User: How does this 63-residue minibinder sit on its target, an Antitoxin SocA-like Panacea domain-containing protein?

Target: MYDALTVARYIIDRSFRKKDPVSNLRLQKLLYFVQLESYRENNNPMFSDDIVAWQFGPVVPDVYYEYNVYAGTPILLEYKDLSVIEDSDKRIIDRVIDTMKDIPIWKLVDLTHKSGGPWDQVVKTDGYRSSIPKKMIEKEAIISK

Starting design: MQTPEEFFEEAVEHARRTLDRMSPEEREVVLRGARRNREKYGANPEGPPFVMQGSIVLEAARR

Here is the predicted structure of the unmutated complex.
Amino acid sequence: MYDALTVARYIIDRSFRKKDPVSNLRLQKLLYFVQLESYRENNNPMFSDDIVAWQFGPVVPDVYYEYNVYAGTPILLEYKDLSVIEDSDKRIIDRVIDTMKDIPIWKLVDLTHKSGGPWDQVVKTDGYRSSIPKKMIEKEAIISK
Amino acid sequence: MQTPEEFFEEAVEHARRTLDRMSPEEREVVLRGARRNREKYGANPEGPPFVMQGSIVLEAARR
């Protein structure tokens, strides 16, 4: 189990090397779906950081703050030391990126706003900027297999 | 719950620290992107944190 910044660096590096760099908003959606896929595949989260329900969907705040300087532009960064991520975990991340690469960003946001889903439940009960419990994400991963 | 002003100040401080670590050339690229983000509505993600990204970065640069 990694910190979210490690996973984010992998997503950024791979996306840039594939000539399809991501913006901060897309990065946040990919992190959420990576977490779901990790629960599906491994019965465990990919990263330990909390996912928080912001207005435009689930966000990992530490990752948002790290990359907010790029202000919605694609993040053109490469990273070293990505070997800390196990190859099986890289395959999970790669599958999520590739599956979602052609989905428009507003559709990704809509997918995270799914009625009755983790974001929707937390926003309606606790309001924006509330943490989404890991158990809700785990349950959603099972339901949406 | 964090107010919008508290969020803005925290986000500006994070951006300022990142800008301070950048070379002048890197900073210019980032600032150009921030200006475009602030000026281009509808082509960028919407919502307070993602709509305000350009303004956050430009304010960080002014300080």

Model: The structures and binding effects here are all computed, not measured. In the binder's first helix, Phe7 touches target Trp54, Tyr64 and Tyr65, while Glu10, Ala11 and His14 gather around that same Tyr65. Binder Thr18, Val30 and Val57, one from each helix, converge on target Val69. In the third helix, Pro49, Phe50 and Gln53 meet target Tyr64. This design is the baseline until a step improves on it.

User: The first step is E10S+R21Y. What happens?

Model: Binder Glu10 rests against target Tyr65, while Arg21, also in the first helix, has no stable contact. The pair ranks far worse and is dropped. No reliable pose emerges, so neither swap can be singled out.

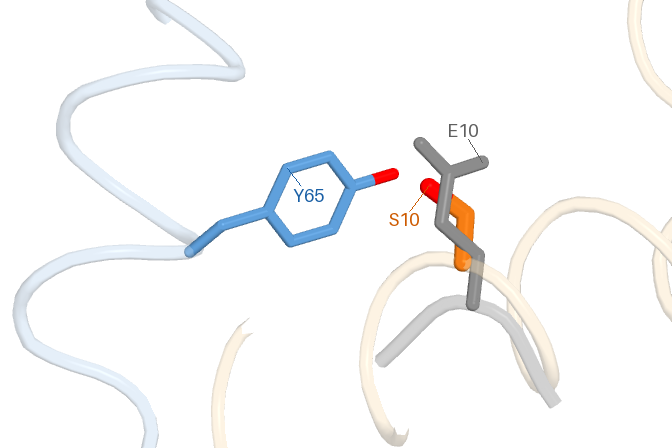
E10S beside target Tyr65, with the old side chain gray, the new one orange and target residues blue. Throughout, dashed lines are the polar contacts of just the one model drawn; the text counts only contacts that most of the models share.

User: And V30T+P49Y?

Model: Binder Val30 touches target Val69 and Tyr70. Pro49 touches target Trp54 and Tyr64, with a backbone hydrogen bond to the latter. The swaps are predicted to weaken binding, so the baseline stays. The binder's placement becomes uncertain. A hydroxyl may suit the nonpolar site at 30 poorly, but either swap could be responsible.

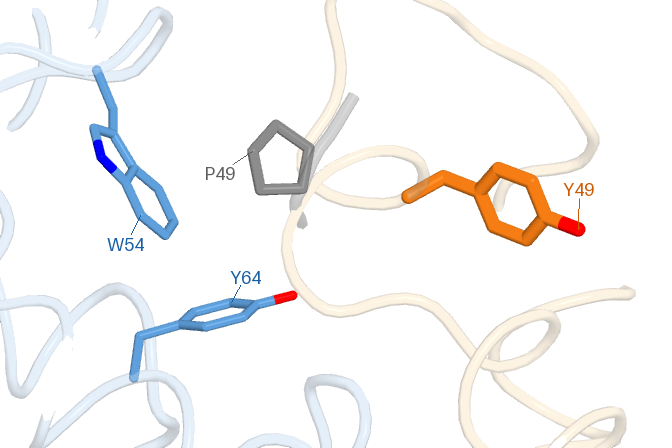
P49Y, laid onto the earlier design's pose, with target Trp54 and Tyr64.

User: What about E46M, where a loop glutamate grazes target Phe56?

Model: It ranks about the same and is not kept. Methionine finds no lasting partner, which suggests a peripheral position, although binder Phe50 gains contact with target Trp54.

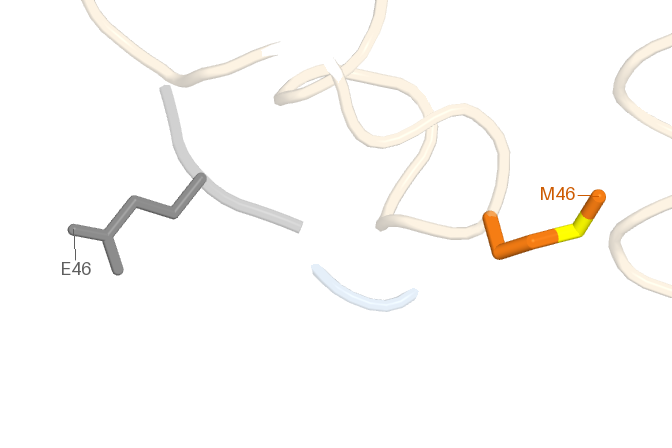
E46M, with the old binder laid onto the new pose and no target residue near enough to draw.

User: Ala15 in the first helix just brushes target Asn68 and Val69. How does A15L fare?

Model: It ranks worse, leaving the baseline unchanged. There is no dependable pose to inspect, but leucine may be too bulky so close to the target.

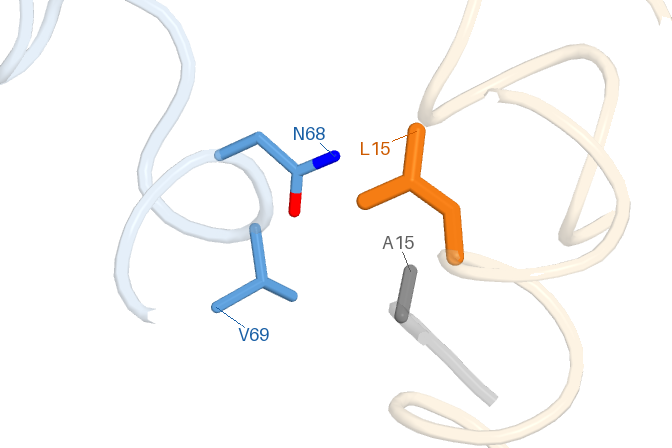
A15L with target Asn68 and Val69.

User: What does V30K do at the contact with target Val69 and Tyr70?

Model: It is predicted to be severely damaging and is discarded. The binder cannot be placed reliably, plausibly because burying a charge against these residues is costly.

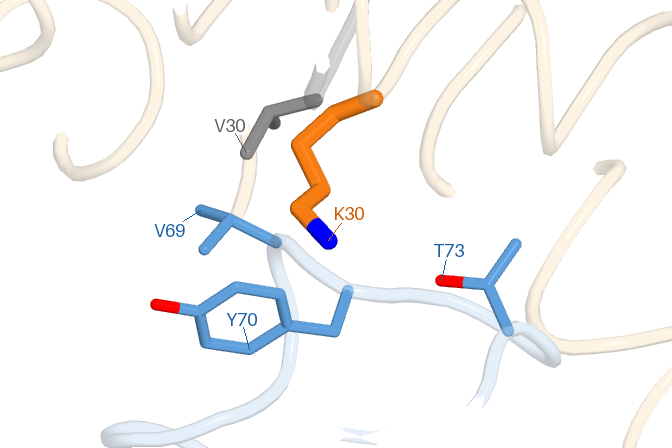
V30K with target Val69, Tyr70 and Thr73.

User: And V30I+E46F, changing that same valine and the glutamate near target Phe56?

Model: The pair is predicted to be tolerated, with no gain to carry forward. Ile30 keeps both of valine's contacts, while Phe46 finds nothing steady. Another branched hydrophobic residue appears to do the same job at 30.

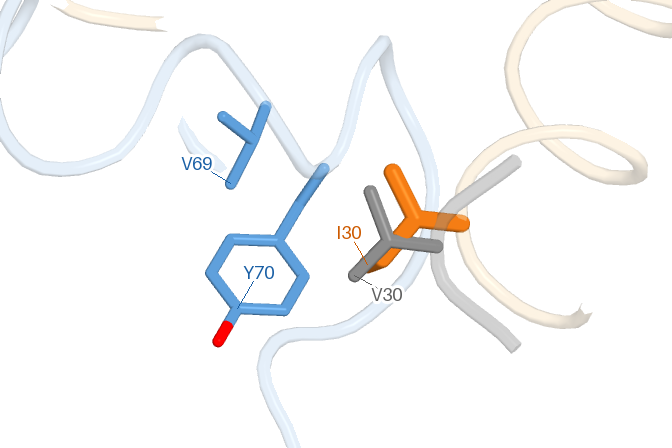
V30I with target Val69 and Tyr70.

User: What about P49F, replacing the proline against target Trp54 and Tyr64?

Model: This ranks better and becomes the baseline. Phe49 gives up proline's contacts and only skims target Phe56. Elsewhere, binder Arg21 forms a salt bridge with target Glu66, and binder Gln53 loses its packing against target Tyr64. The interface may be settling differently, but these contacts do not clearly explain the gain.

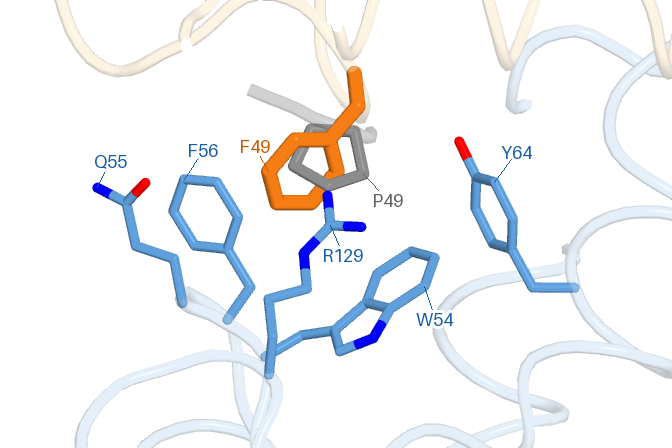
P49F with target Trp54, Gln55, Phe56, Tyr64 and Arg129.

User: How does T18K+P48A compare?

Model: Binder Thr18 touches target Val69, while Pro48 in the third helix now has no stable contact. The swaps are predicted to strengthen binding, and both are kept. Lys18 retains Val69 and takes over the salt bridge to target Glu66 from Arg21, while Ala48 has no partner. Binder Ala15 and Met22 gain contact with target Val69, Met22 also reaching Tyr70, though binder Asn37 loses its hold on target Ala71. Lysine plausibly helps by pairing a nonpolar stem with a charged tip, but this step does not separate the swaps.

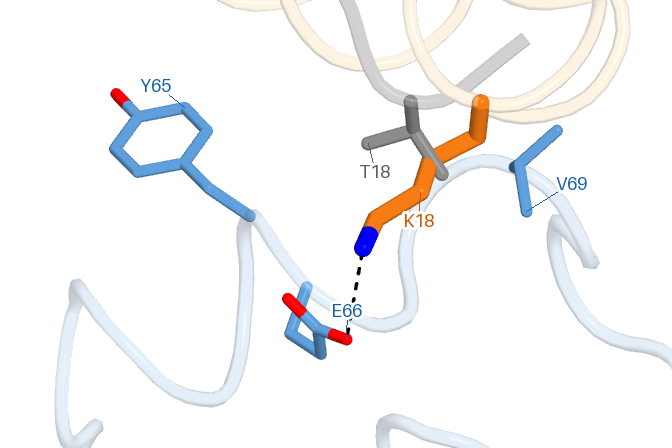
T18K with target Tyr65, Glu66 and Val69.

User: Next is E10Y+N37R. Binder Glu10 touches target Tyr65, and Asn37 in the second helix now touches target Gly72. What follows?

Model: The variant ranks worse and is set aside. Both new residues keep those partners. Binder Gln2 and Ala11 gain contacts with target Tyr65, while the third helix loses contacts with target Gly72 and Tyr64. That trade may be unfavorable, though which swap drives it is unclear.

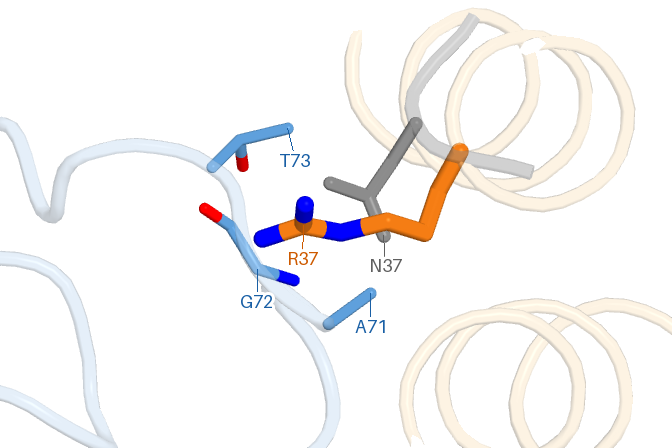
N37R with target Ala71, Gly72 and Thr73.

User: What about K18M, at the lysine meeting target Glu66 and Val69?

Model: Predicted binding is much weaker, so lysine stays. No convincing pose remains. Methionine has similar length but no charge, suggesting that a long side chain here needs to complement Glu66.

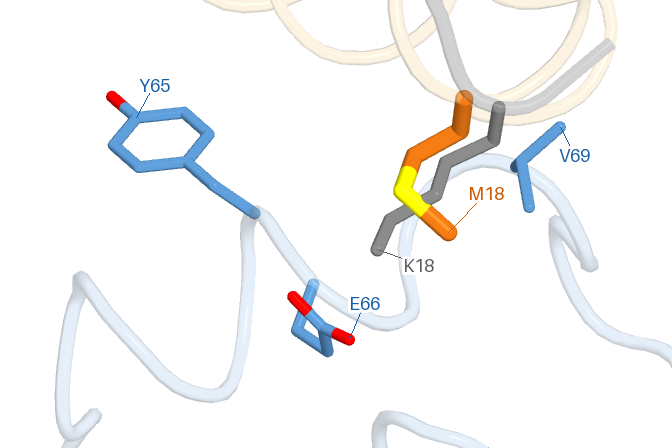
K18M with target Tyr65, Glu66 and Val69.

User: And N37E+R38V?

Model: Binder Asn37 lies against target Gly72, and its neighbor Arg38 has no regular partner. The pair is predicted to be advantageous and joins the baseline. Glu37 keeps the contact and adds a hydrogen bond to the Gly72 backbone, while binder Phe50 loses touch with that glycine. Val38 makes no steady contact. The hydrogen bond is a plausible cause, though R38V may contribute.

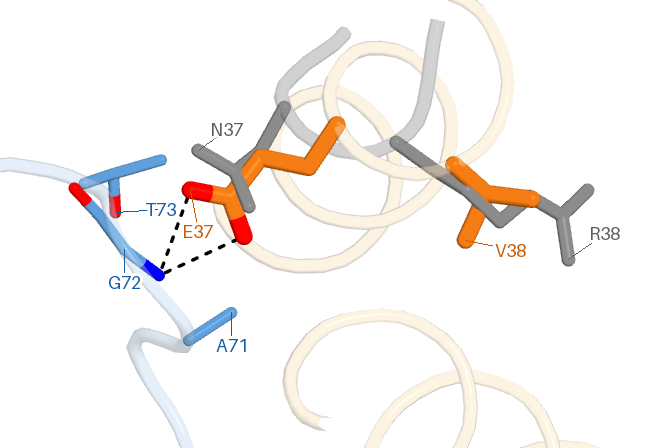
N37E+R38V with target Ala71, Gly72 and Thr73.

User: R32A+A43S changes a second-helix residue and a loop residue, neither in steady contact. Does it matter?

Model: The ranking hardly moves, and the baseline stands. Neither replacement engages the target, which probably explains the indifference.

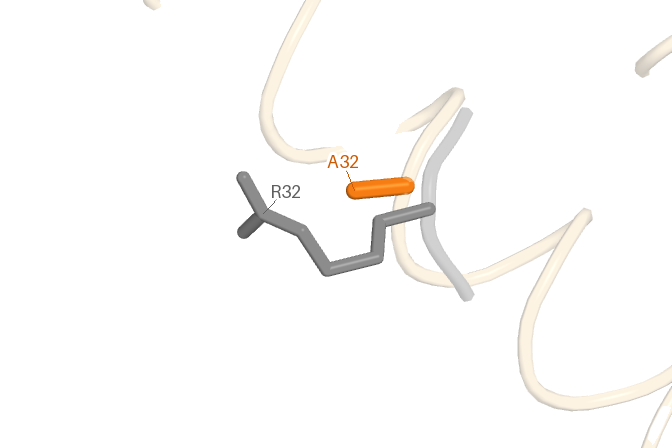
R32A, with no target residue near enough to draw.

User: What does A11Q+E37K do?

Model: Binder Ala11 makes a backbone hydrogen bond to target Asn68, and Glu37 has its bond to target Gly72. This step is predicted to be damaging and is not adopted. Gln11 keeps its backbone bond, touches target Tyr64 and Tyr65, and hydrogen-bonds to Tyr64. However, binder Phe7 loses both tyrosines. Lys37 touches target Gly72 and Thr73 without the hydrogen bond. Displacing Phe7, losing that bond, or both could account for the decline.

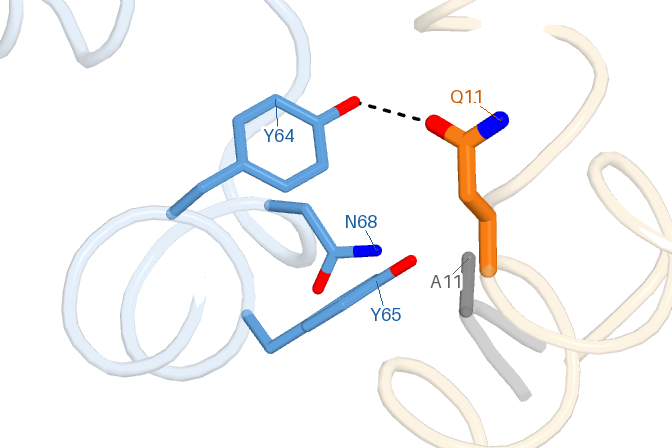
A11Q with target Tyr64, Tyr65 and Asn68.

User: And E37Y alone, at that bond to target Gly72?

Model: It ranks worse, so glutamate remains. Tyrosine still rests on Gly72 but makes no hydrogen bond to it. This suggests that a carboxylate accepting a backbone hydrogen bond is worth more here than bulk.

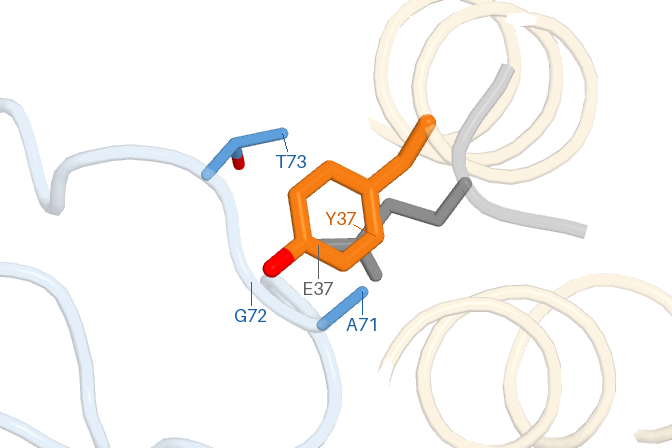
E37Y with target Ala71, Gly72 and Thr73.

User: How does K18F fare, replacing the lysine against target Glu66 and Val69?

Model: It ranks far worse and is dropped, with no trustworthy pose. Like methionine, phenylalanine would put a large nonpolar group beside an acid. The smaller threonine holds a pose without a salt bridge, so the lost charge is probably only part of the cost.

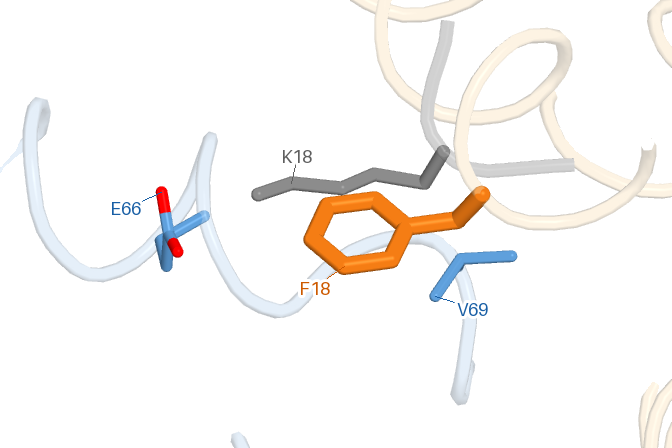
K18F with target Glu66 and Val69.

User: Val57 in the third helix touches target Val69 and Ala71. What about V57G?

Model: The swap is predicted to weaken binding greatly, and valine is retained. Glycine loses both contacts, probably leaving a gap, and its flexibility may also destabilize the helix.

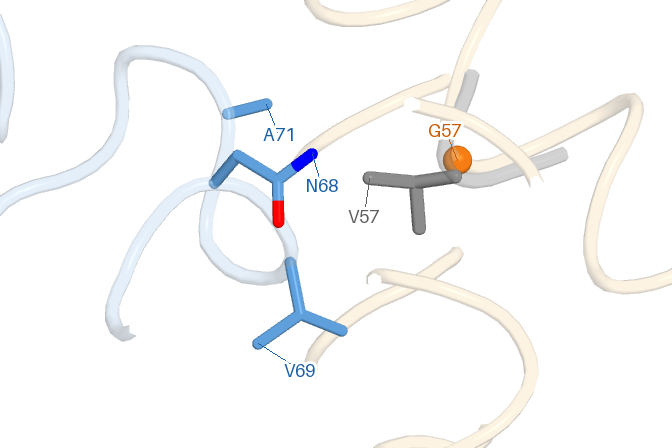
V57G with target Asn68, Val69 and Ala71.

User: And R32A+M52Q, where neither old residue has a lasting target contact?

Model: The pair is predicted to be tolerated but does not displace the baseline. Ala32 and Gln52, in the second and third helices, also lack partners, so the interface seems little affected.

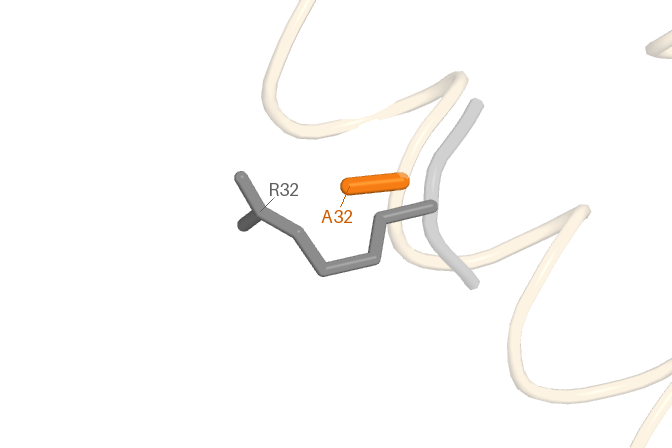
R32A, with no target residue within drawing range.

User: What about R32A+E46K?

Model: Neither Arg32 nor the loop's Glu46 holds the target in this baseline. The result ranks about level and is not carried forward. Ala32 stays unengaged, and Lys46 grazes target Trp106, apparently too lightly to matter.

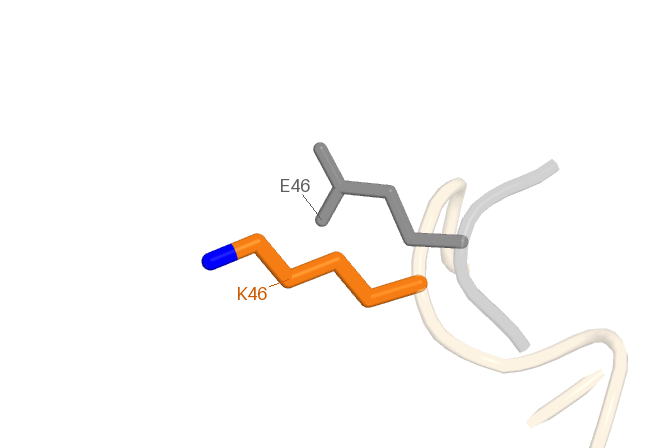
E46K, with no target residue close enough to show.

User: And M52Q by itself, at that methionine with no steady target partner?

Model: Predicted binding is essentially unchanged, and the baseline holds. Glutamine makes no stable contact either, consistent with a position outside the interface.

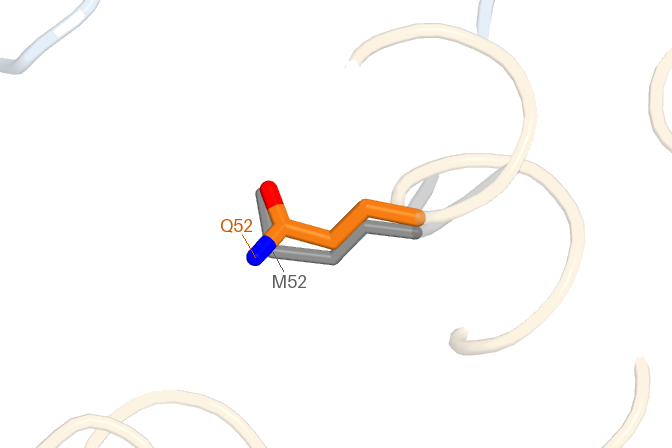
M52Q, with no target residue near enough to draw.

User: Which design is best overall?

Model: The one carrying T18K+N37E+R38V+P48A+P49F, which ranks far better than the start and has a confidently predicted interface.

Final design: MQTPEEFFEEAVEHARRKLDRMSPEEREVVLRGARREVEKYGANPEGAFFVMQGSIVLEAARR

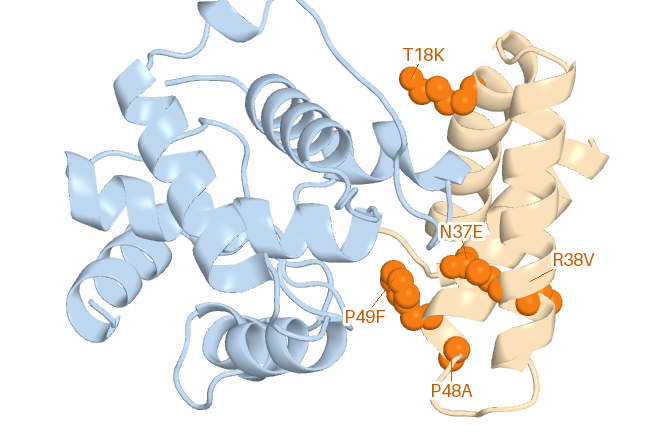
The whole final complex, with the target pale blue, the binder pale orange and side chains that differ from the start as orange spheres.

User: So what does this target want from a binder?

Model: The predictions favor a hydrophobic enclosure around target Val69, formed by binder Ala15, Leu19, Met22, Val30, Val57 and the stem of Lys18. They prefer a small residue at 15, valine or isoleucine at 30, and valine over glycine at 57. At the edges, they favor Lys18 for a salt bridge to target Glu66 and Glu37 for a hydrogen bond to the backbone of target Gly72.

Aromatic contacts fill out the modelled interface. Binder Phe7 meets target Trp54, Tyr64, Tyr65 and Arg129. Binder Phe49, favored over proline, ends up against target Leu25 and Phe56, and binder Phe50 against target Trp106. Binder Glu10 and His14 flank target Tyr65, and binder Gln53 hydrogen-bonds to target Tyr64. Of these positions, only 49 is tested alone.

The predictions argue against leucine's bulk at 15, large nonpolar residues at 18, a positive charge at 30, giving up the hydrogen bond at 37, and removing the side chain at 57. The swaps tried at 32, 43, 46 and 52 make little predicted difference.